# Reading a minibinder's interface with a Toprim domain protein

The target is a Toprim domain-containing protein from Acidobacteriota: MKEKDGCGPGAPLHHVDPSSRSAGTVLVTEGALKAATAQRLLPDRYVVGNSGVATSHREIIETARGKALEIAFDNDSFTNPHVARALAALLRSRSADQRSFAYDHAVTILSWDRSVKGLDEALLSSRKLSSLTVAEWLNDLTTECREQVNRQLSPL

The starting design is a 65-residue minibinder: SRRRRRRRRKREALRELRRLIDEKGISRDEASKFRVQLRANFIFYNDDDELDEAVDELFEEVRRR

The binder lays its second helix across a mostly helical patch of the target. At one end, binder Asp29 meets target Thr143 and Arg146. At the other, binder Ile43 and Phe44 settle around target Leu91, Ser95, Val134 and Leu153.

None of these binders has been made or tested, so every structure and binding effect here is a prediction. Each mutant is built on the best design so far, called the parent sequence, and compared with it.

## 1. p.Lys10Tyr

With p.Lys10Tyr in place, the target is predicted to be engaged better than by the parent sequence. Lys10, in the binder's first helix, only grazes target Pro155, whereas tyrosine rests against Leu156, the target's last residue. Binder Phe42 and Ile43 also gain contact with Leu156, and binder Arg39 with target Leu153. A broad ring plausibly suits this greasy tail better than a charged chain. The mutation is carried forward.

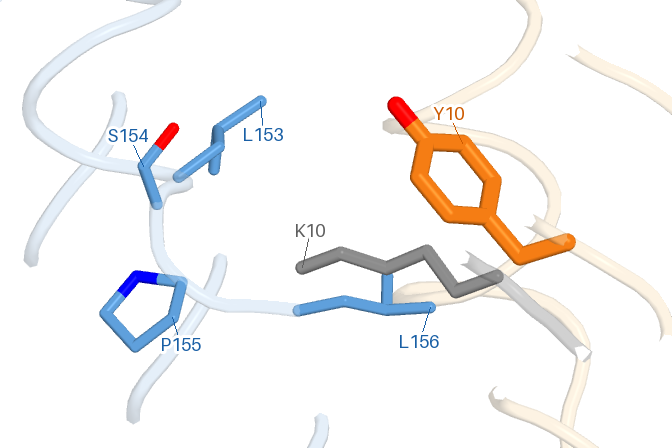
Binder p.Lys10Tyr beside target Pro155 and Leu156, with the old side chain in gray, the new one in orange and target residues in blue. In every panel, a dashed line is a polar contact in that particular model; a bond that most other predictions lack is treated as absent in the text.

## 2. p.Ile43Leu

With p.Ile43Leu in place, the modelled binder appears to underperform the parent sequence badly. Ile43, on the second helix, lies against target Arg92, Leu153 and Leu156, while its backbone hydrogen-bonds to Ser95 and Arg99. The mutant has no reliable docked position. Leucine is the same size but branches farther from the backbone, so shape seems to matter in this setting. Ile43 stays.

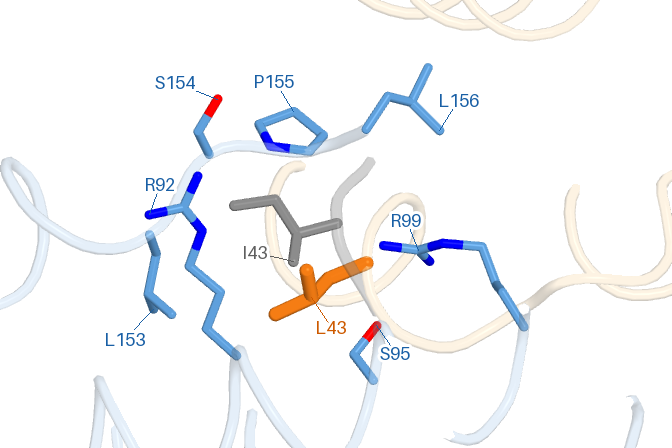
Binder p.Ile43Leu among target Arg92, Ser95, Arg99, Leu153 and Leu156.

## 3. p.Tyr10Gln, p.Ser32Tyr and p.Lys33Arg

Computed against the parent sequence, p.Tyr10Gln, p.Ser32Tyr and p.Lys33Arg together are strongly negative for binding. The model cannot place this mutant with confidence. It gives up the ring on target Leu156, puts a bulky residue where Ser32 just brushes target Arg146, and keeps a positive charge at position 33 beside that same arginine. Any of these could contribute, and none is kept.

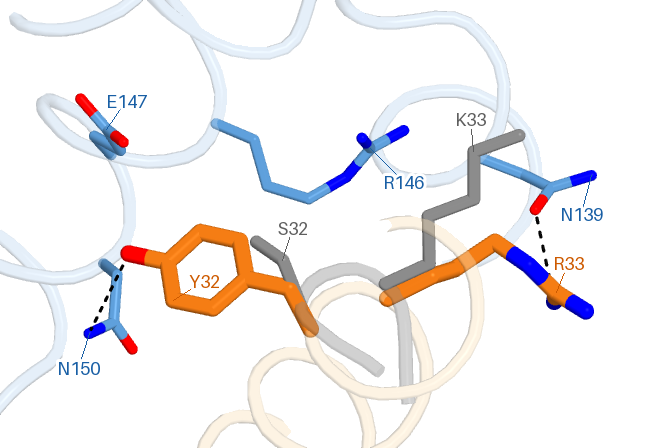
Binder p.Ser32Tyr and p.Lys33Arg near target Asn139, Arg146, Glu147 and Asn150.

## 4. p.Ile43Phe

My prediction is that p.Ile43Phe weakens binding greatly. Again no convincing complex emerges. A rigid ring may be too much for the space that isoleucine fills between target Arg92, Leu153 and Leu156, so being hydrophobic is apparently not enough. The parent sequence stands.

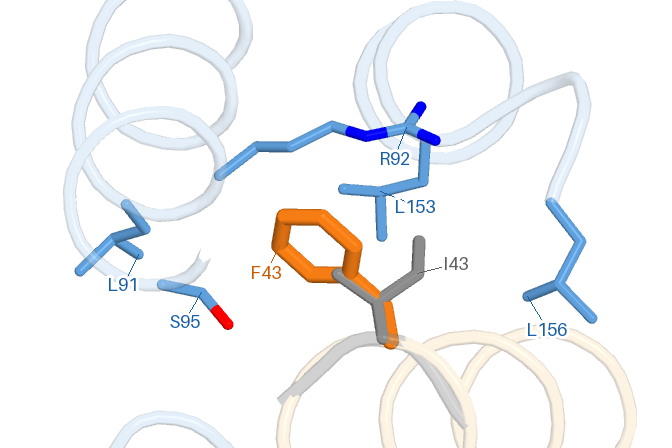
Binder p.Ile43Phe, overlaid on the parent's pose, near target Leu91, Arg92, Ser95, Leu153 and Leu156.

## 5. p.Arg35Glu

If p.Arg35Glu is introduced, the predicted verdict for binding is improvement. Neither residue at this second-helix position touches the target consistently, though nearby binder Ser32 gains a hydrogen bond to target Arg146. Reducing the binder's positive charge near that arginine might help, but the effect looks indirect. Glu35 joins the parent sequence.

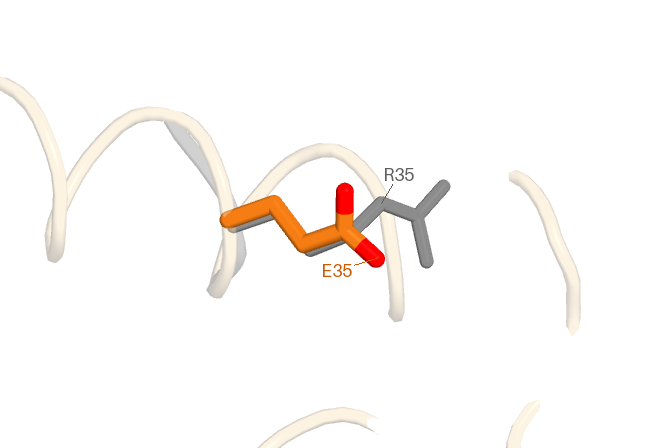
Binder p.Arg35Glu, with no target residue close enough to draw.

## 6. p.Val36Ala and p.Ile43Leu

By the model's reckoning, the mutant with p.Val36Ala and p.Ile43Leu is a stronger binder than the parent sequence. Val36 sits against target Arg146 and Asn150. The smaller alanine touches Leu138 and Arg146, and its backbone hydrogen-bonds to Asn150. Leu43 keeps the backbone bond to target Ser95 and nestles against Ser95, Leu153 and Pro155, leaving Arg92, Arg99 and Leu156 behind.

The whole binder shifts. Its Arg7, Tyr10 and Arg28 reach target Leu156, Pro155 and Thr143, respectively, while its Gln37 leaves Leu138 and its Arg39 loses hydrogen bonds to Asn150 and Ser154. Leucine fared badly in mutant 2, so perhaps trimming position 36 allows a seating that suits it, although Glu35 has also arrived since then. Both mutations are kept.

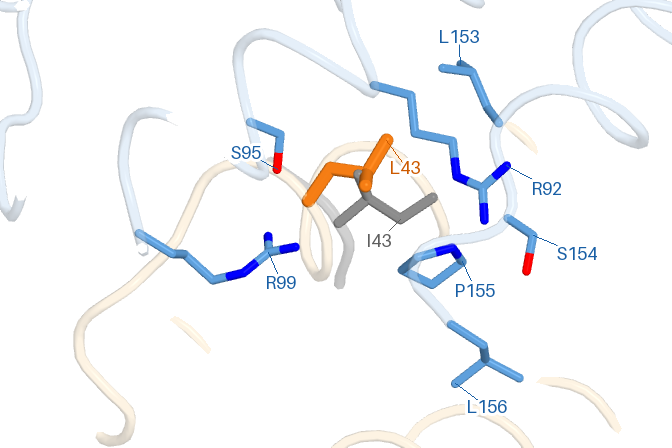
Binder p.Ile43Leu with target Arg92, Ser95, Arg99 and the stretch from Leu153 to Leu156.

## 7. p.Asp29Ile, p.Gln37Arg and p.Asn46Leu

With p.Asp29Ile, p.Gln37Arg and p.Asn46Leu in place, the target is predicted to be engaged far worse than by the parent sequence. No dependable pose is found. Isoleucine cannot reproduce Asp29's hydrogen bond to target Thr143 or its salt bridge to Arg146, which makes it a natural suspect. Gln37 only skims target Asn139, and Asn46, in the loop after the second helix, skims Gln98, Arg99 and Tyr103. The effects cannot be separated, and the set is dropped.

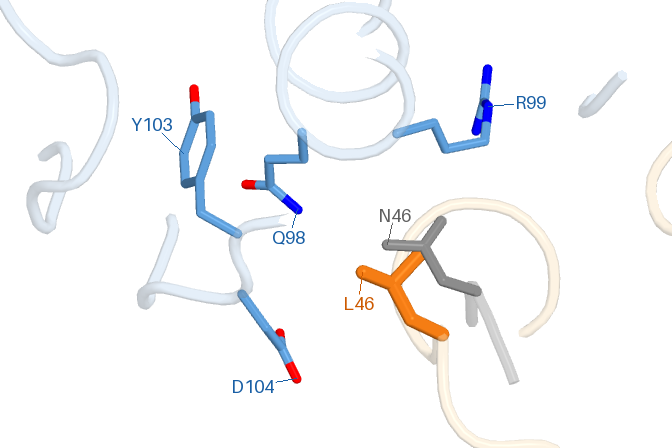
Binder p.Asn46Leu near target Gln98, Arg99, Tyr103 and Asp104.

## 8. p.Arg39Glu and p.Phe42Arg

With p.Arg39Glu and p.Phe42Arg in place, the binder appears in the model to fall far short of the parent sequence. Its placement becomes uncertain. In the parent, Arg39 lies along target Asn150 and Leu153 and hydrogen-bonds to the Asn150 backbone, while Phe42 covers Pro155. Glutamate cannot donate that bond, and arginine puts a charge where a ring met proline. Either loss could matter, and neither mutation is retained.

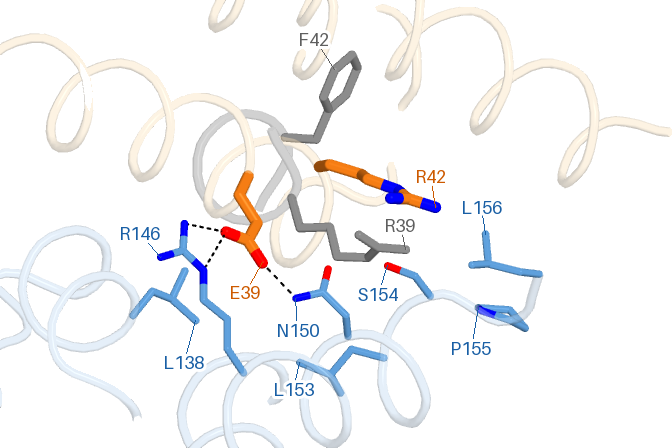
Binder p.Arg39Glu and p.Phe42Arg near target Asn150, Leu153 and Pro155.

## 9. p.Ile26Leu, p.Asn41Ala and p.Asn46Ser

The computed outcome for p.Ile26Leu, p.Asn41Ala and p.Asn46Ser, relative to the parent sequence, is positive for binding. Loop position 26 and second-helix position 41 make no lasting target contact before or after. Ser46 trades asparagine's glancing contacts for a hydrogen bond to target Asp104, a good partner for a hydroxyl. That bond may help, but so might alanine's preference for helices, and no mutation can take sole credit. All three go forward.

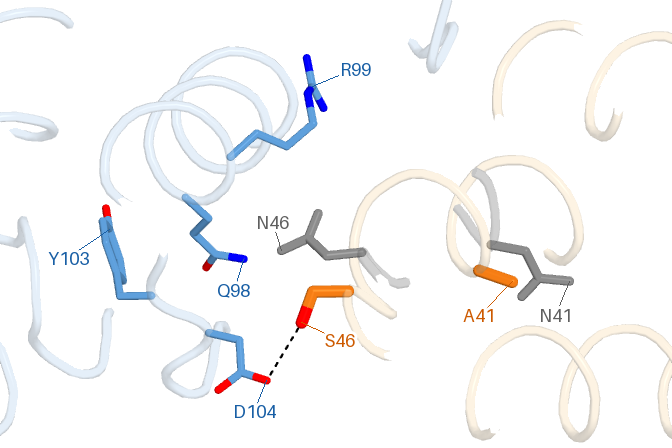
Binder p.Asn46Ser and p.Asn41Ala, with target Gln98, Arg99, Tyr103 and Asp104.

## 10. p.Arg4Glu

I expect p.Arg4Glu to leave binding about unchanged. Position 4, early in the first helix, has no stable contact with the target as either residue. Unlike the same charge reversal at position 35, this one brings no predicted gain, so Arg4 remains.

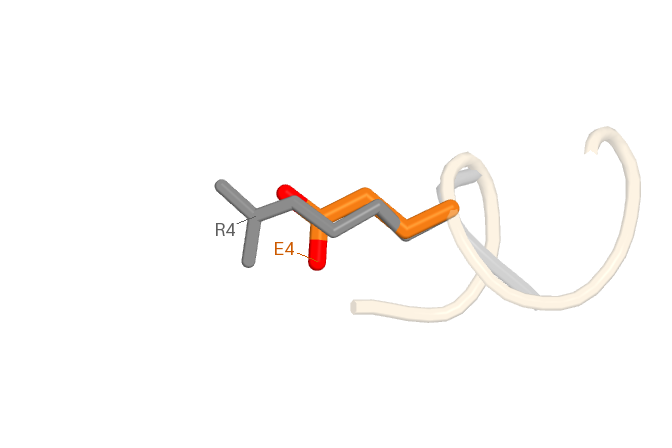
Binder p.Arg4Glu, with no target residue in drawing range.

## 11. p.Phe59Leu

If p.Phe59Leu is introduced, the modelled verdict for binding is essentially no change. Position 59 belongs to the binder's third helix, and neither side chain engages the target. The smaller hydrophobic residue seems tolerated, but the parent sequence keeps its phenylalanine.

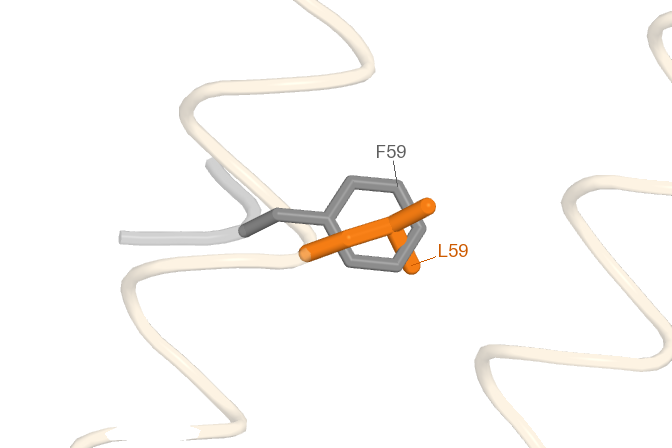
Binder p.Phe59Leu, with no target residue nearby to show.

## 12. p.Leu43Ile

By the model's reckoning, the p.Leu43Ile mutant is a much weaker binder than the parent sequence. Isoleucine regains the backbone bond to target Arg99 and touches Leu153, Ser154 and Pro155, but lacks leucine's packing against Ser95. Binder Phe44 also loses target Val107, and binder Ser46 loses its bond to Asp104.

This is the reverse of mutant 2, yet both directions are costly. The preferred isomer evidently depends on the rest of the binder, plausibly on whether position 36 is valine or alanine. Leu43 stays.

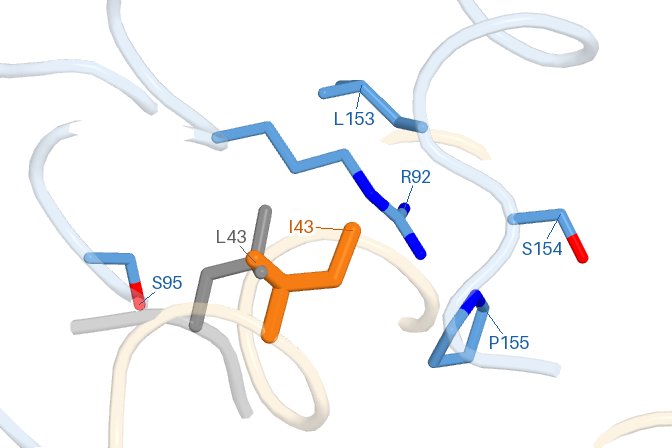
Binder p.Leu43Ile beside target Arg92, Ser95, Leu153, Ser154 and Pro155.

## 13. p.Arg7Lys, p.Arg28Tyr and p.Gln37Leu

With p.Arg7Lys, p.Arg28Tyr and p.Gln37Leu in place, predicted engagement of the target is much poorer than for the parent sequence. Lys7 still touches target Leu156. At the start of the second helix, Tyr28 still lies against target Thr143 and Glu147, but a hydrogen bond replaces arginine's salt bridge to Glu147. Leu37 touches target Ala135 and forfeits the hydrogen bond that Gln37 now makes to Asn139. Binder Ser32 also loses its backbone bond to target Asn150. Weaker polar pairing is a plausible shared cause, and the mutant is set aside.

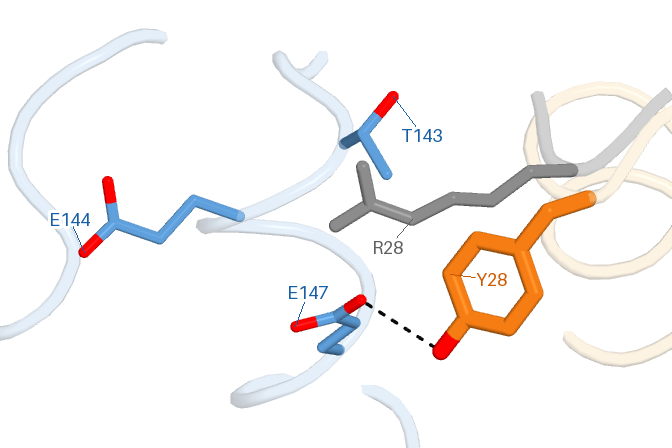
Binder p.Arg28Tyr next to target Thr143, Glu144 and Glu147.

## 14. p.Ser32Gln

With p.Ser32Gln in place, the binder is predicted to trail the parent sequence by a wide margin. Ser32 tucks against target Arg146 and hydrogen-bonds to it, while its backbone bonds to Asn150. Glutamine can form hydrogen bonds too, yet the mutant finds no trustworthy pose. Its extra length is the likely problem, and serine is retained.

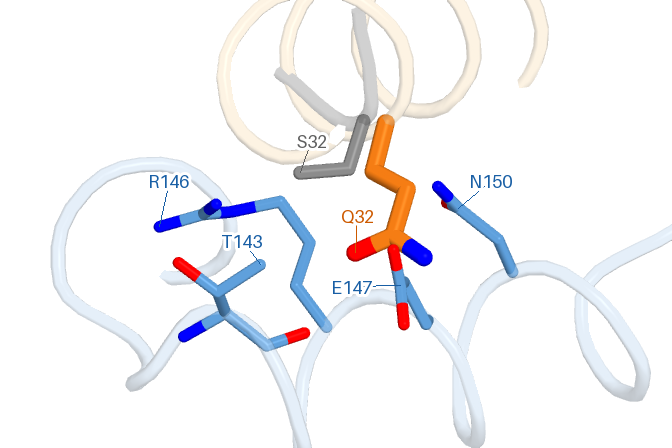
Binder p.Ser32Gln, overlaid on the parent's pose, near target Thr143, Arg146, Glu147 and Asn150.

## 15. p.Phe44Met

Computed against the parent sequence, p.Phe44Met is negative for binding. At the end of the second helix, Phe44 spans target Leu91, Ser95, Val107 and Val134. Methionine reaches only the valines. Binder Leu43 picks up target Arg92, but Ser46 loses its bond to target Asp104. A slim, flexible chain probably fills this hydrophobic patch less fully than a ring. Phe44 stays.

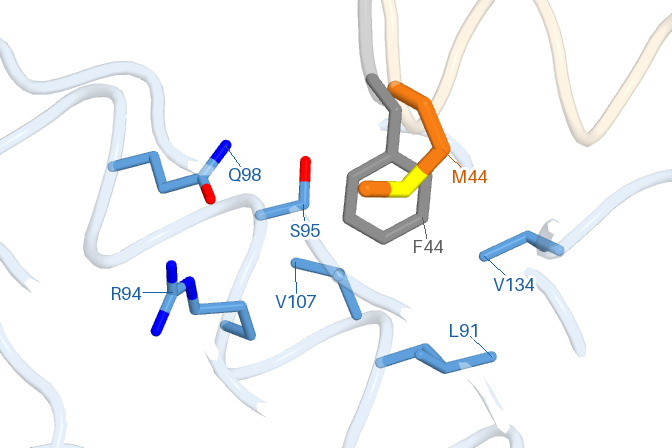
Binder p.Phe44Met among target Leu91, Ser95, Val107 and Val134.

## 16. p.Ser32Leu

My expectation is that p.Ser32Leu weakens binding severely. Leucine has no hydroxyl to offer target Arg146, and the model again cannot settle on a complex. Polar glutamine and nonpolar leucine give the same result, which points to limited room and also fits Tyr32 in mutant 3. The parent sequence is unchanged.

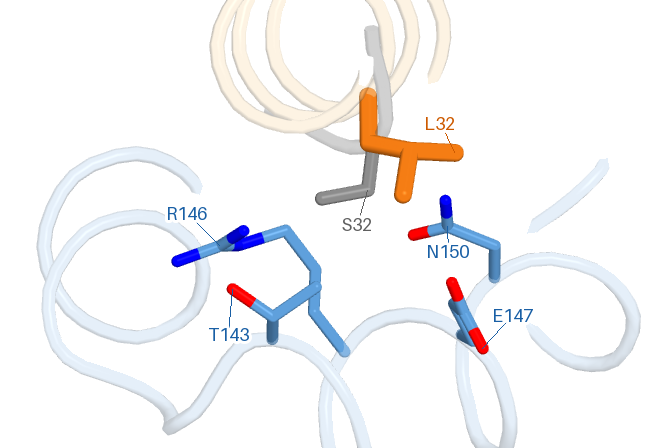
Binder p.Ser32Leu near target Thr143, Arg146, Glu147 and Asn150.

## 17. p.Glu16Arg and p.Leu20Ala

If p.Glu16Arg and p.Leu20Ala are introduced, the predicted verdict for binding is little or no change. Neither first-helix position makes regular contact with the target before or after. The bond from binder Ser46 to target Asp104 disappears without evident cost, which suggests that it is not essential. The pair is not adopted.

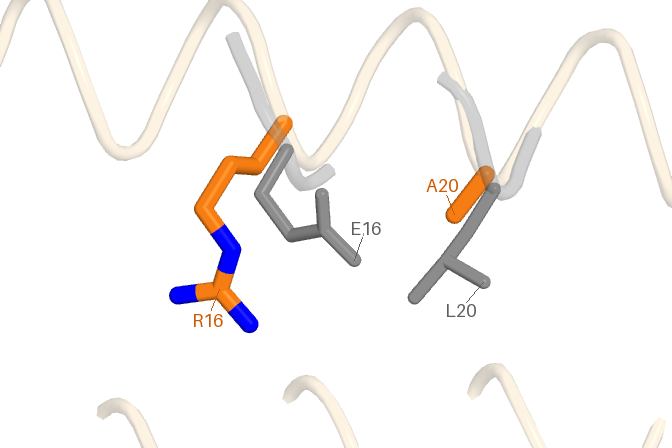
Binder p.Glu16Arg and p.Leu20Ala, with no target residue near enough to appear.

## 18. p.Tyr10Met

By the model's reckoning, the p.Tyr10Met mutant is about as good a binder as the parent sequence. Tyrosine covers target Pro155 and Leu156, while methionine covers Ser154 and Pro155. Binder Arg7 and Phe42 lose their hold on the tail, but binder Glu35 gains contact with target Asn150, and Arg39 hydrogen-bonds to Ser154. These changes seem to balance, so position 10 may need nonpolar surface more than a ring specifically. Tyr10 is kept.

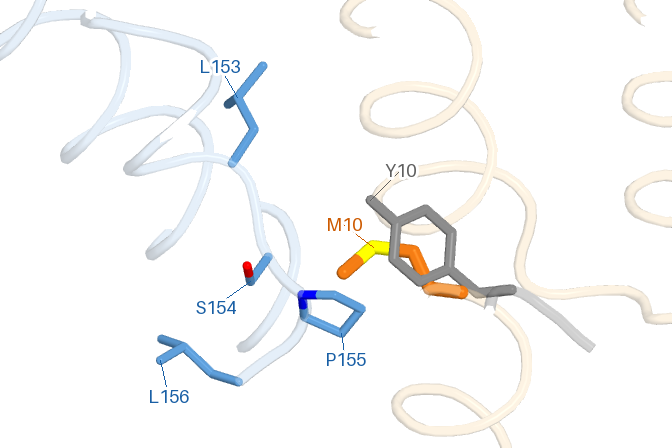
Binder p.Tyr10Met along target Leu153, Ser154, Pro155 and Leu156.

## What this target wants

The best design overall is mutant 9: SRRRRRRRRYREALRELRRLIDEKGLSRDEASKFEAQLRAAFLFYSDDDELDEAVDELFEEVRRR

It carries p.Lys10Tyr, p.Ile26Leu, p.Arg35Glu, p.Val36Ala, p.Asn41Ala, p.Ile43Leu and p.Asn46Ser. It is predicted to bind far better than the starting design, and its modelled interface is confident.

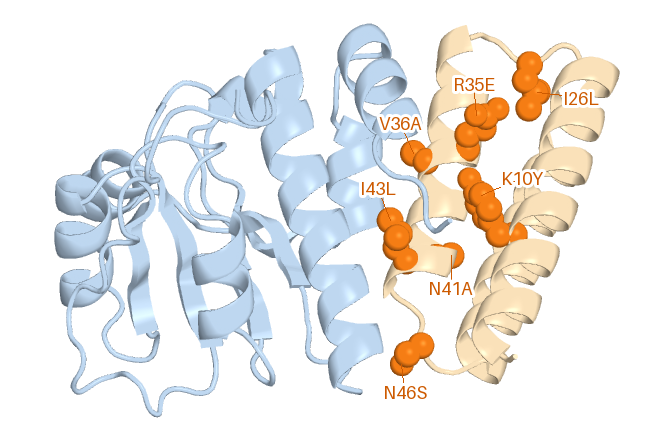
The final complex, with the target in pale blue, the binder in pale orange and side chains that differ from the start as orange spheres.

The predictions favor a second helix that is polar at one end, small in the middle and hydrophobic at the other. At the polar end, binder Arg28 and Asp29 complement target Glu147 and Arg146, and farther along, Gln37 and Arg39 hydrogen-bond to target Asn139 and Asn150. These residues were only changed in groups, so their individual importance is uncertain. In the middle, the model prefers serine at binder position 32 and accommodates alanine at 36, both against target Arg146.

At the hydrophobic end, it favors binder Phe44 on target Leu91, Val107 and Val134, with Leu43 between Ser95 and Leu153 when position 36 is alanine. Tyrosine or methionine at binder position 10 covers the target's tail around Pro155, as does Phe42 in the final design. Glutamate is preferred to arginine at position 35, apparently for indirect reasons.

The predictions argue against enlarging Ser32, replacing Phe44's ring with methionine, stripping away several polar pairings at once, or treating leucine and isoleucine as interchangeable at position 43.